User: The target is dihydrofolate reductase from Fusobacterium.

Target sequence: MKRPEVNIIVCVAKNNLIGDKTPTGNGLLWHSKEELAYYKEKTVGNVVIFGKNTAKYVPIELMKKNRDVIVISSKDNFDEIIDKYKNTDKKIFICGGATVYKAYLEKYPVDNIYISKLKPHVEVSIPSNPLYFPKVEDFGYTVFETKEYQDFIAYTYKKKR

Starting minibinder: MFSDEVVEALAALMRARAEFFRARDRGDDDDADEAYPAAQRAGRRLLDALEEQLGDDDDLIDDIHYRAHTYEFPGSEDDVEEVLQ

Folding the sequences together gives this model.
Amino acid sequence: MKRPEVNIIVCVAKNNLIGDKTPTGNGLLWHSKEELAYYKEKTVGNVVIFGKNTAKYVPIELMKKNRDVIVISSKDNFDEIIDKYKNTDKKIFICGGATVYKAYLEKYPVDNIYISKLKPHVEVSIPSNPLYFPKVEDFGYTVFETKEYQDFIAYTYKKKR
Amino acid sequence: MFSDEVVEALAALMRARAEFFRARDRGDDDDADEAYPAAQRAGRRLLDALEEQLGDDDDLIDDIHYRAHTYEFPGSEDDVEEVLQ
Repeated sequence: MKRPEVNIIVCVAKNNLIGDKTPTGNGLLWHSKEELAYYKEKTVGNVVIFGKNTAKYVPIELMKKNRDVIVISSKDNFDEIIDKYKNTDKKIFICGGATVYKAYLEKYPVDNIYISKLKPHVEVSIPSNPLYFPKVEDFGYTVFETKEYQDFIAYTYKKKR
Repeated sequence: MFSDEVVEALAALMRARAEFFRARDRGDDDDADEAYPAAQRAGRRLLDALEEQLGDDDDLIDDIHYRAHTYEFPGSEDDVEEVLQ
């Protein structure tokens, strides 16, 4: 039986900043139409997984137009999600937040980690309670590919053989 | 221009999001938990209205949702016209 490809996709600002534990305003520290288009390109036709807190700040109904959306809590079993999509051509994308990223990096070998690193000209709001994405090199991943965009640099990480 | 249903659905979405943010900011978890499903329903209503009027123009549909979701709150709950420009 074929298990689905499991990926992480994340956008980070300086120092791997990804969010605020106590969000204000619209809940966004930044926005980039170009990075959103990249995220869409990677995820369309596939499965996207959000933690419940992150899900409150994203357009879930728009994403369901062309993606399978799963909102998880601490009670959910990742192996059950993997089993649901075995023998399909769909890929799984873990889309955060911070607790979800850390749990999957610690517990499962992820096939690809897609990191969009924002360039300095993209304005980033100051978080009250910053959340960070881990250094994936500590988990044995290394850069496989880079691509430069106007707002960000896209890194693809893979696990060292 | 956009149909009355698009305008009304976007207004409903922006009002529900504003209520969610206000409830969050005052620490009212019960009100926030009620406002979030209303925002989801309004988001679905907006998507349906946009698809009815625009068909398969996914770029414009995505752009309107992007503008609505990046719109800064609180202070501007009535700015449907600005989002739809």

All structures and outcomes here are computed predictions, with no experimental check. What does the change D62M, in the binder's helix 3, do?

Advisor: Predicted affinity is far lower. Binder D62 forms a salt bridge with target K40. Methionine lies against target K40 and L62 but cannot pair with a charge, and binder Y66 and T70 lose touch with target K33 and H31, respectively. Nonpolar contact seems a poor substitute for an acid beside this lysine.

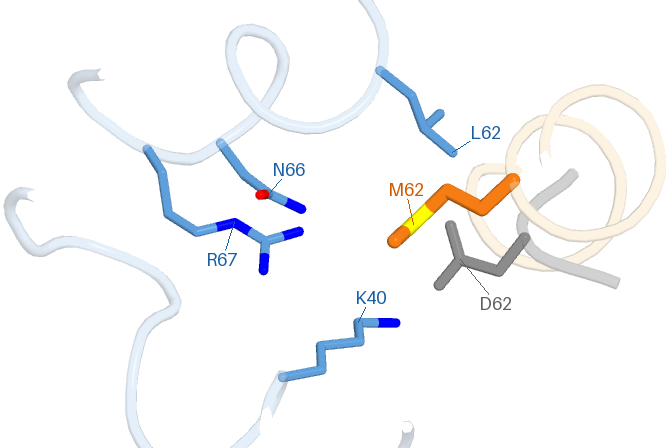
D62M, with the old side chain gray, the new one orange, and target K40, L62, N66 and R67 blue. Only one of the repeated predictions is pictured each time, with dashes for its possible hydrogen bonds; only those that persist from model to model count as bonds in the text.

User: What about D62Q?

Advisor: This design is predicted to bind more weakly than the parent sequence. Glutamine hydrogen bonds to target K40 and touches target L62, while binder Y66 again loses target K33. Since a neutral polar group also falls short, the negative charge probably matters.

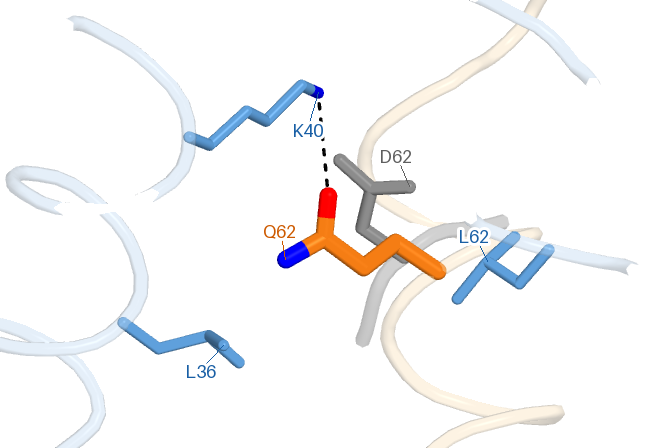
D62Q beside target L36, K40 and L62.

User: How does Y66F, in the same helix, fare?

Advisor: Predicted affinity is about the same, and the parent sequence stays. Removing the hydroxyl costs a hydrogen bond to target H31, but the ring still rests against target H31, S32, K33 and L36. That bond appears dispensable.

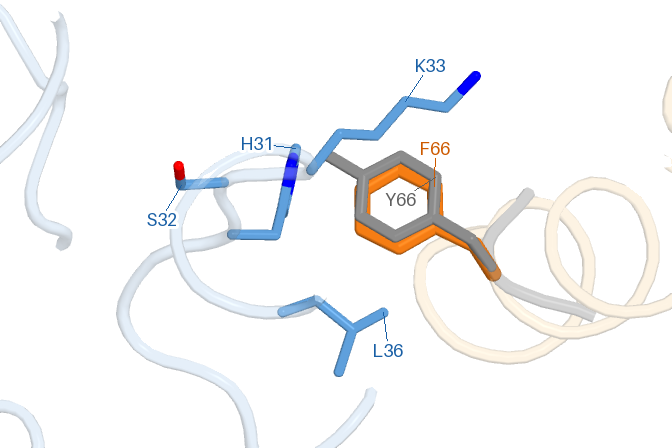
Y66F with target H31, S32, K33 and L36.

User: And R24M, in helix 1?

Advisor: It is far inferior by the score. Binder R24 hydrogen bonds to target Y57 and the backbone of P23 and G25, while lying along P23 and T24. With methionine, the binder cannot be placed reliably. A likely reason is that methionine, though long, has none of arginine's side-chain hydrogen bond donors.

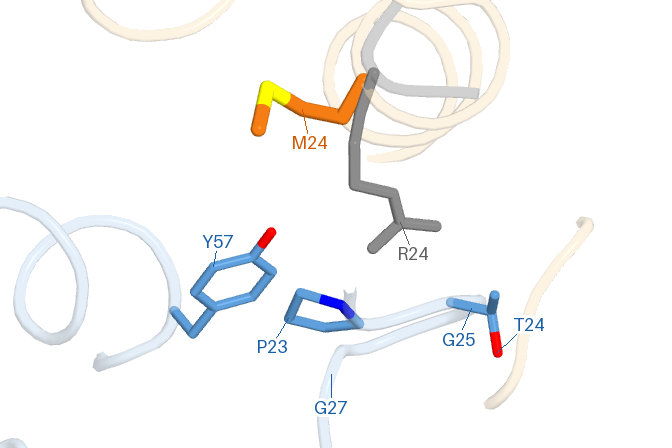
R24M with target P23, T24, G25, G27 and Y57.

User: What happens with D58L, in helix 3?

Advisor: The design is predicted to bind far more weakly. Binder D58 makes a salt bridge with target K65, which leucine cannot form. No dependable bound structure emerges, so the lost charge pair is only a plausible explanation.

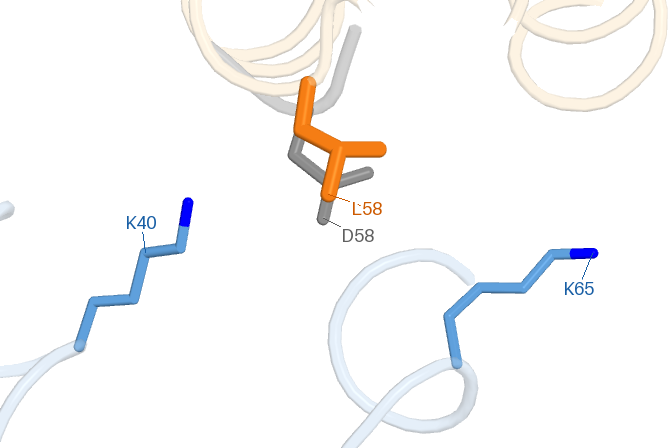
D58L near target K40 and K65.

User: Back in helix 1, what does R24N give?

Advisor: Much lower predicted affinity than the parent sequence, with the binder's placement uncertain. Asparagine can donate hydrogen bonds, but it is shorter than arginine and uncharged. The target loop from P23 to G25 may prefer length and a polar tip together.

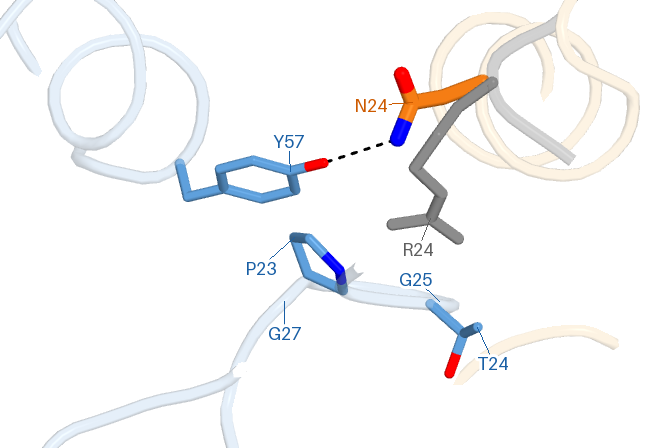
R24N with target P23, T24, G25, G27 and Y57.

User: Suppose F20E and R24M, both in helix 1, come together?

Advisor: The pair is far inferior by the score. Binder F20 normally lies against target K56 and Y57. Glutamate could in principle pair with that lysine, but the modelled complex is too uncertain to show it. R24M is already very damaging alone, so the effect of F20E cannot be separated.

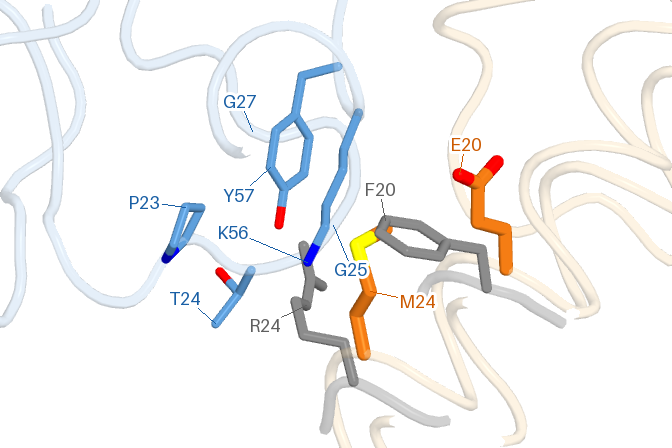
F20E and R24M with target P23, T24, G25, K56 and Y57.

User: What does F21W do in that helix?

Advisor: Predicted affinity falls sharply. Binder F21 sits against target G25, N26 and Y57, whereas the tryptophan design finds no convincing position on the target. The larger ring may not fit so close to the loop's backbone.

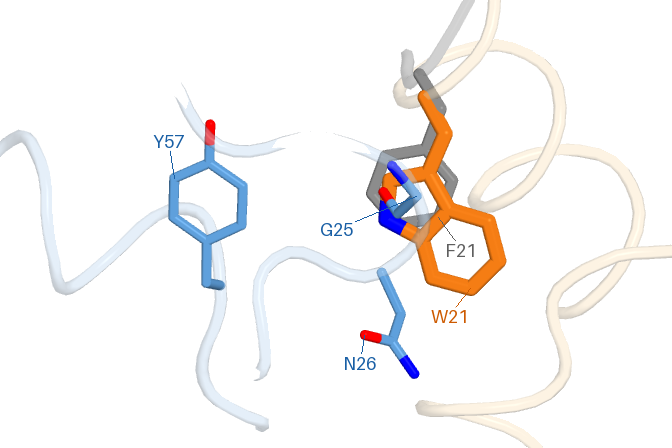
F21W beside target G25, N26 and Y57.

User: And next door, F20I?

Advisor: This design is also predicted to bind far more weakly. The ring that meets target K56 and Y57 is gone, and the bound arrangement becomes unclear. A flat aromatic face probably suits the lysine's carbon chain and the tyrosine better than a branched side chain does.

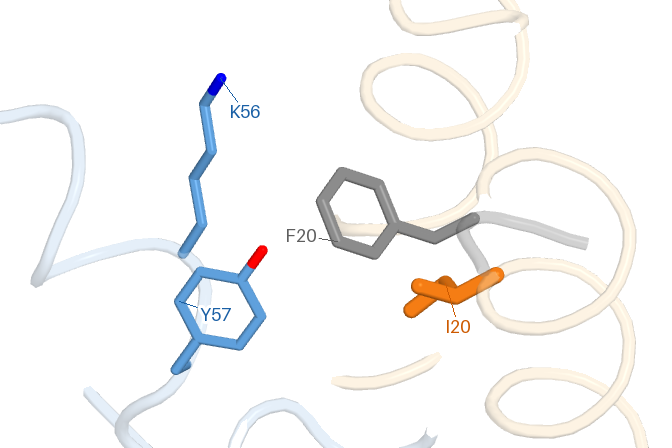
F20I beside target K56 and Y57.

User: How about H69Q, in helix 3?

Advisor: It is inferior by the score. Both histidine and glutamine touch target P59, so the contacts do not explain the drop. One possibility is that a ring sits better against proline than a flexible amide does.

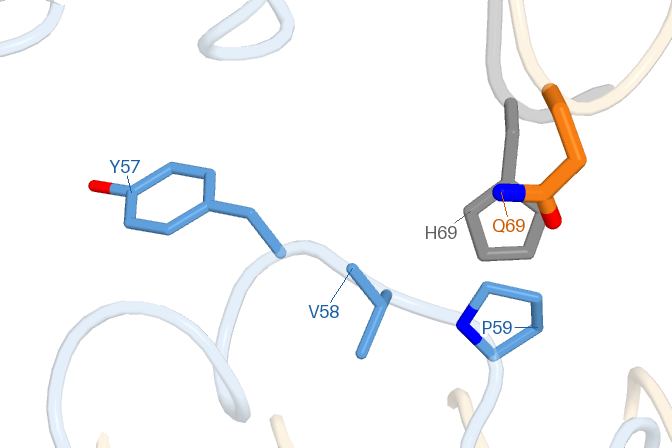
H69Q with target Y57, V58 and P59.

User: What comes of T70N, at the end of helix 3?

Advisor: The design is predicted to bind more tightly, and it becomes the parent sequence. Position 70 keeps its backbone hydrogen bond to target N26, but now nestles against target N26 and L28 instead of H31. Binder Y66 also leaves H31 and meets target P59 and L62. Binder R17 gains a hydrogen bond to the backbone of target K56, while binder F21 loses target Y57. The benefit may come from this wider resettling as well as from the asparagine itself.

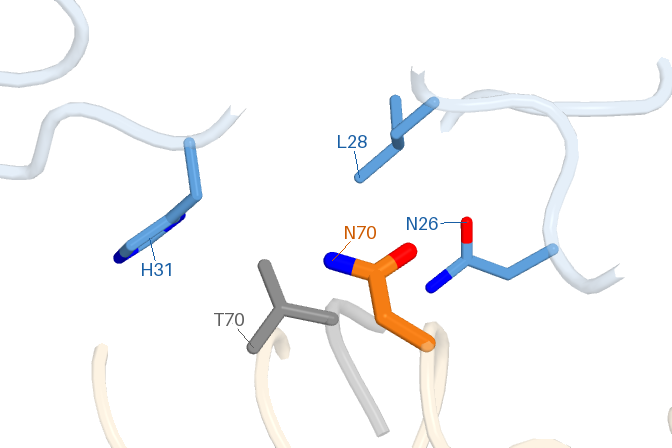
T70N with target N26, L28 and H31.

User: On that parent sequence, what does H69F do?

Advisor: Predicted affinity is higher, so H69F is carried forward with T70N. Binder H69 at this stage touches target Y57, V58 and P59 and hydrogen bonds to the V58 backbone. Phenylalanine gives up that bond but covers the same largely nonpolar patch. Together with H69Q, this suggests a preference for a hydrophobic ring. Elsewhere, binder Q40 reaches target I60, and binder Y36 trades its hydrogen bond to the backbone of target A55 for simple contact.

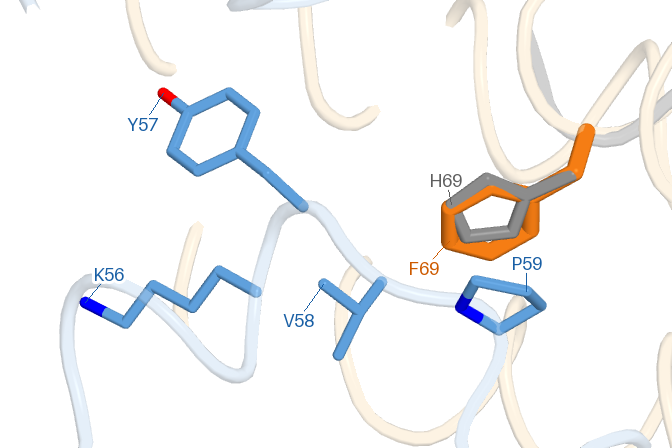
H69F with target K56, Y57, V58 and P59.

User: What about E51W in helix 2 with H65I in helix 3?

Advisor: Together they are inferior by the score. Binder E51 only grazes target K65, and tryptophan leans on it more fully. Isoleucine keeps binder H65's contact with target L62 and adds target P59. Among other shifts, binder R17 loses its bond to target K56 and binder Q40 loses target I60. Those losses may outweigh the new packing, but neither change can be blamed alone.

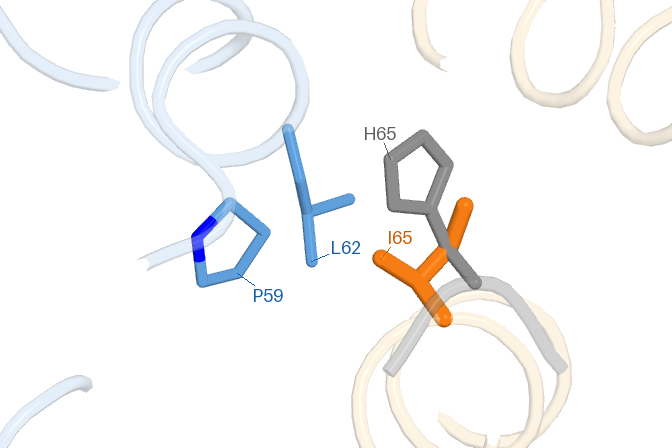
H65I beside target P59 and L62.

User: And H65F by itself?

Advisor: Predicted affinity is essentially unchanged, so the parent sequence keeps H65. Phenylalanine touches target P59 as well as L62. Around it, target K65 switches its salt bridge from binder D62 to binder E51, and binder Q40 loses target I60. The extra nonpolar contact brings no evident net gain.

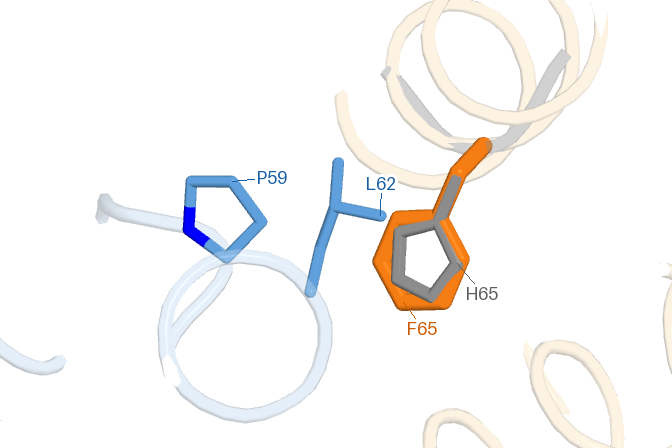
H65F beside target P59 and L62.

User: How does N70V compare?

Advisor: It is predicted to bind more weakly than the parent sequence. Valine retains the backbone hydrogen bond to target N26 and the contact with target L28, but no longer packs against N26. Binder E72 also loses its bond to the N26 backbone. Asparagine seems to fit this loop better than the branched valine or threonine.

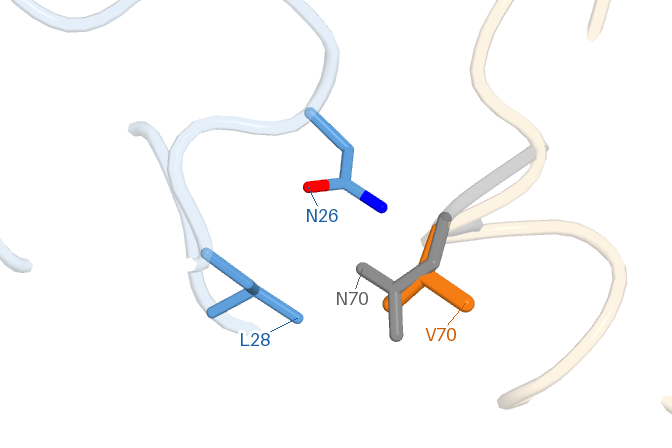
N70V with target N26 and L28.

User: What do Y36D and E51V, both in helix 2, do?

Advisor: This design is superior by the score, and both changes enter the parent sequence. Binder Y36 touches target A55 and K56. Aspartate keeps only K56, placing a negative charge near that lysine. Valine, like the glutamate it replaces, hardly reaches target K65. Binder Q40 gains hydrogen bonds to the backbone of target A55 and V58, and binder D58 gains a salt bridge with target K40. A smaller residue at 36 may let Q40 approach, but neither change is tested alone.

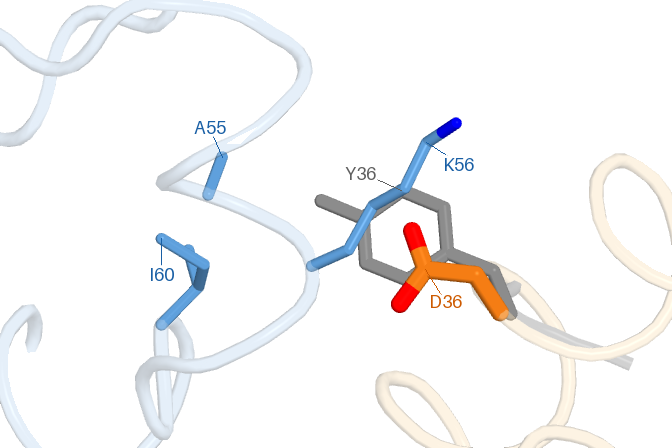
Y36D with target A55, K56 and I60.

User: What is the effect of R17N, in helix 1?

Advisor: Predicted affinity is lower. Binder R17 hydrogen bonds to the backbone of target K56, while asparagine makes no lasting contact with the target. Binder Q40 also loses its bond to target A55. Arginine's length is probably needed to span the gap.

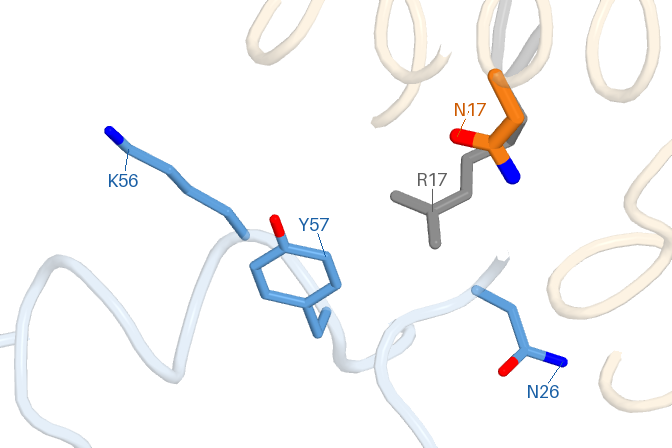
R17N with target N26, K56 and Y57.

User: And F21L combined with R24N?

Advisor: The design is predicted to bind more weakly than the parent sequence. Leucine still touches target G25 and N26. Asparagine here keeps arginine's hydrogen bonds to target P23, G25 and Y57, but rests against Y57 instead of P23 and T24. Binder D25 gains a bond to target G25, binder Q40 loses its bond to target A55, and binder Y66 shifts from target P59 and L62 to H31. The altered packing may be the cost, though the two changes cannot be separated.

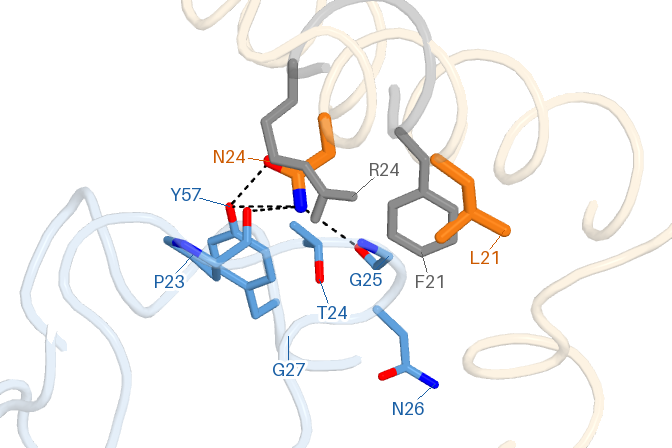
F21L and R24N with target P23, T24, G25, N26 and Y57.

User: Which design is best overall?

Advisor: The one carrying Y36D, E51V, H69F and T70N. It is predicted to bind far more tightly than the start, and its interface is modelled with confidence.

Final sequence: MFSDEVVEALAALMRARAEFFRARDRGDDDDADEADPAAQRAGRRLLDALVEQLGDDDDLIDDIHYRAFNYEFPGSEDDVEEVLQ

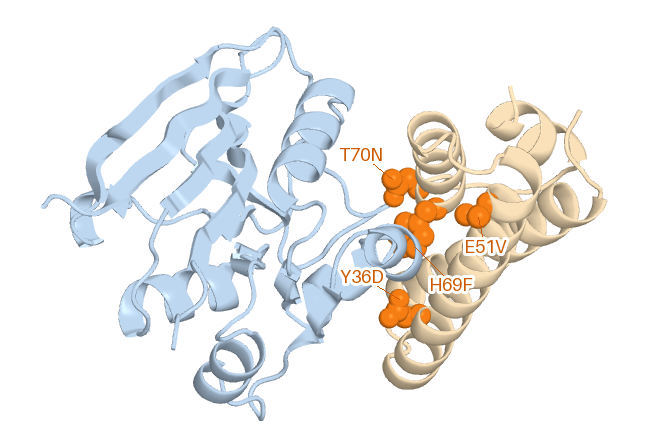
The whole final complex, with the target pale blue, the binder pale orange and the side chains that differ from the start as orange spheres.

User: What does this target want from a binder?

Advisor: In the binder's helix 1, the predictions favor arginines at 17 and 24, which donate hydrogen bonds to the target's backbone. Between them they favor phenylalanines: F20 against target K56 and Y57, and F21 against target G25 and N26.

In helix 3, they favor acids at 58 and 62, facing target K40 and K65, a hydrophobic ring at 69 over target Y57, V58 and P59, and asparagine at 70 beside target N26. Tyrosine and phenylalanine fare alike at 66 in the starting design.

In helix 2, D36 and V51 are favored as a pair, with binder Q40 bonding to the target's backbone. The final model also has salt bridges from binder D33, R44 and D63 to target K56, E61 and K33, respectively, though no change tests them.

The predictions argue against neutralizing the acids at 58 and 62, replacing the arginines at 17 and 24, removing the ring at 20 or 69, enlarging the ring at 21, or placing valine at 70. Added hydrophobic bulk at binder positions 51 and 65 makes new contacts without raising predicted affinity.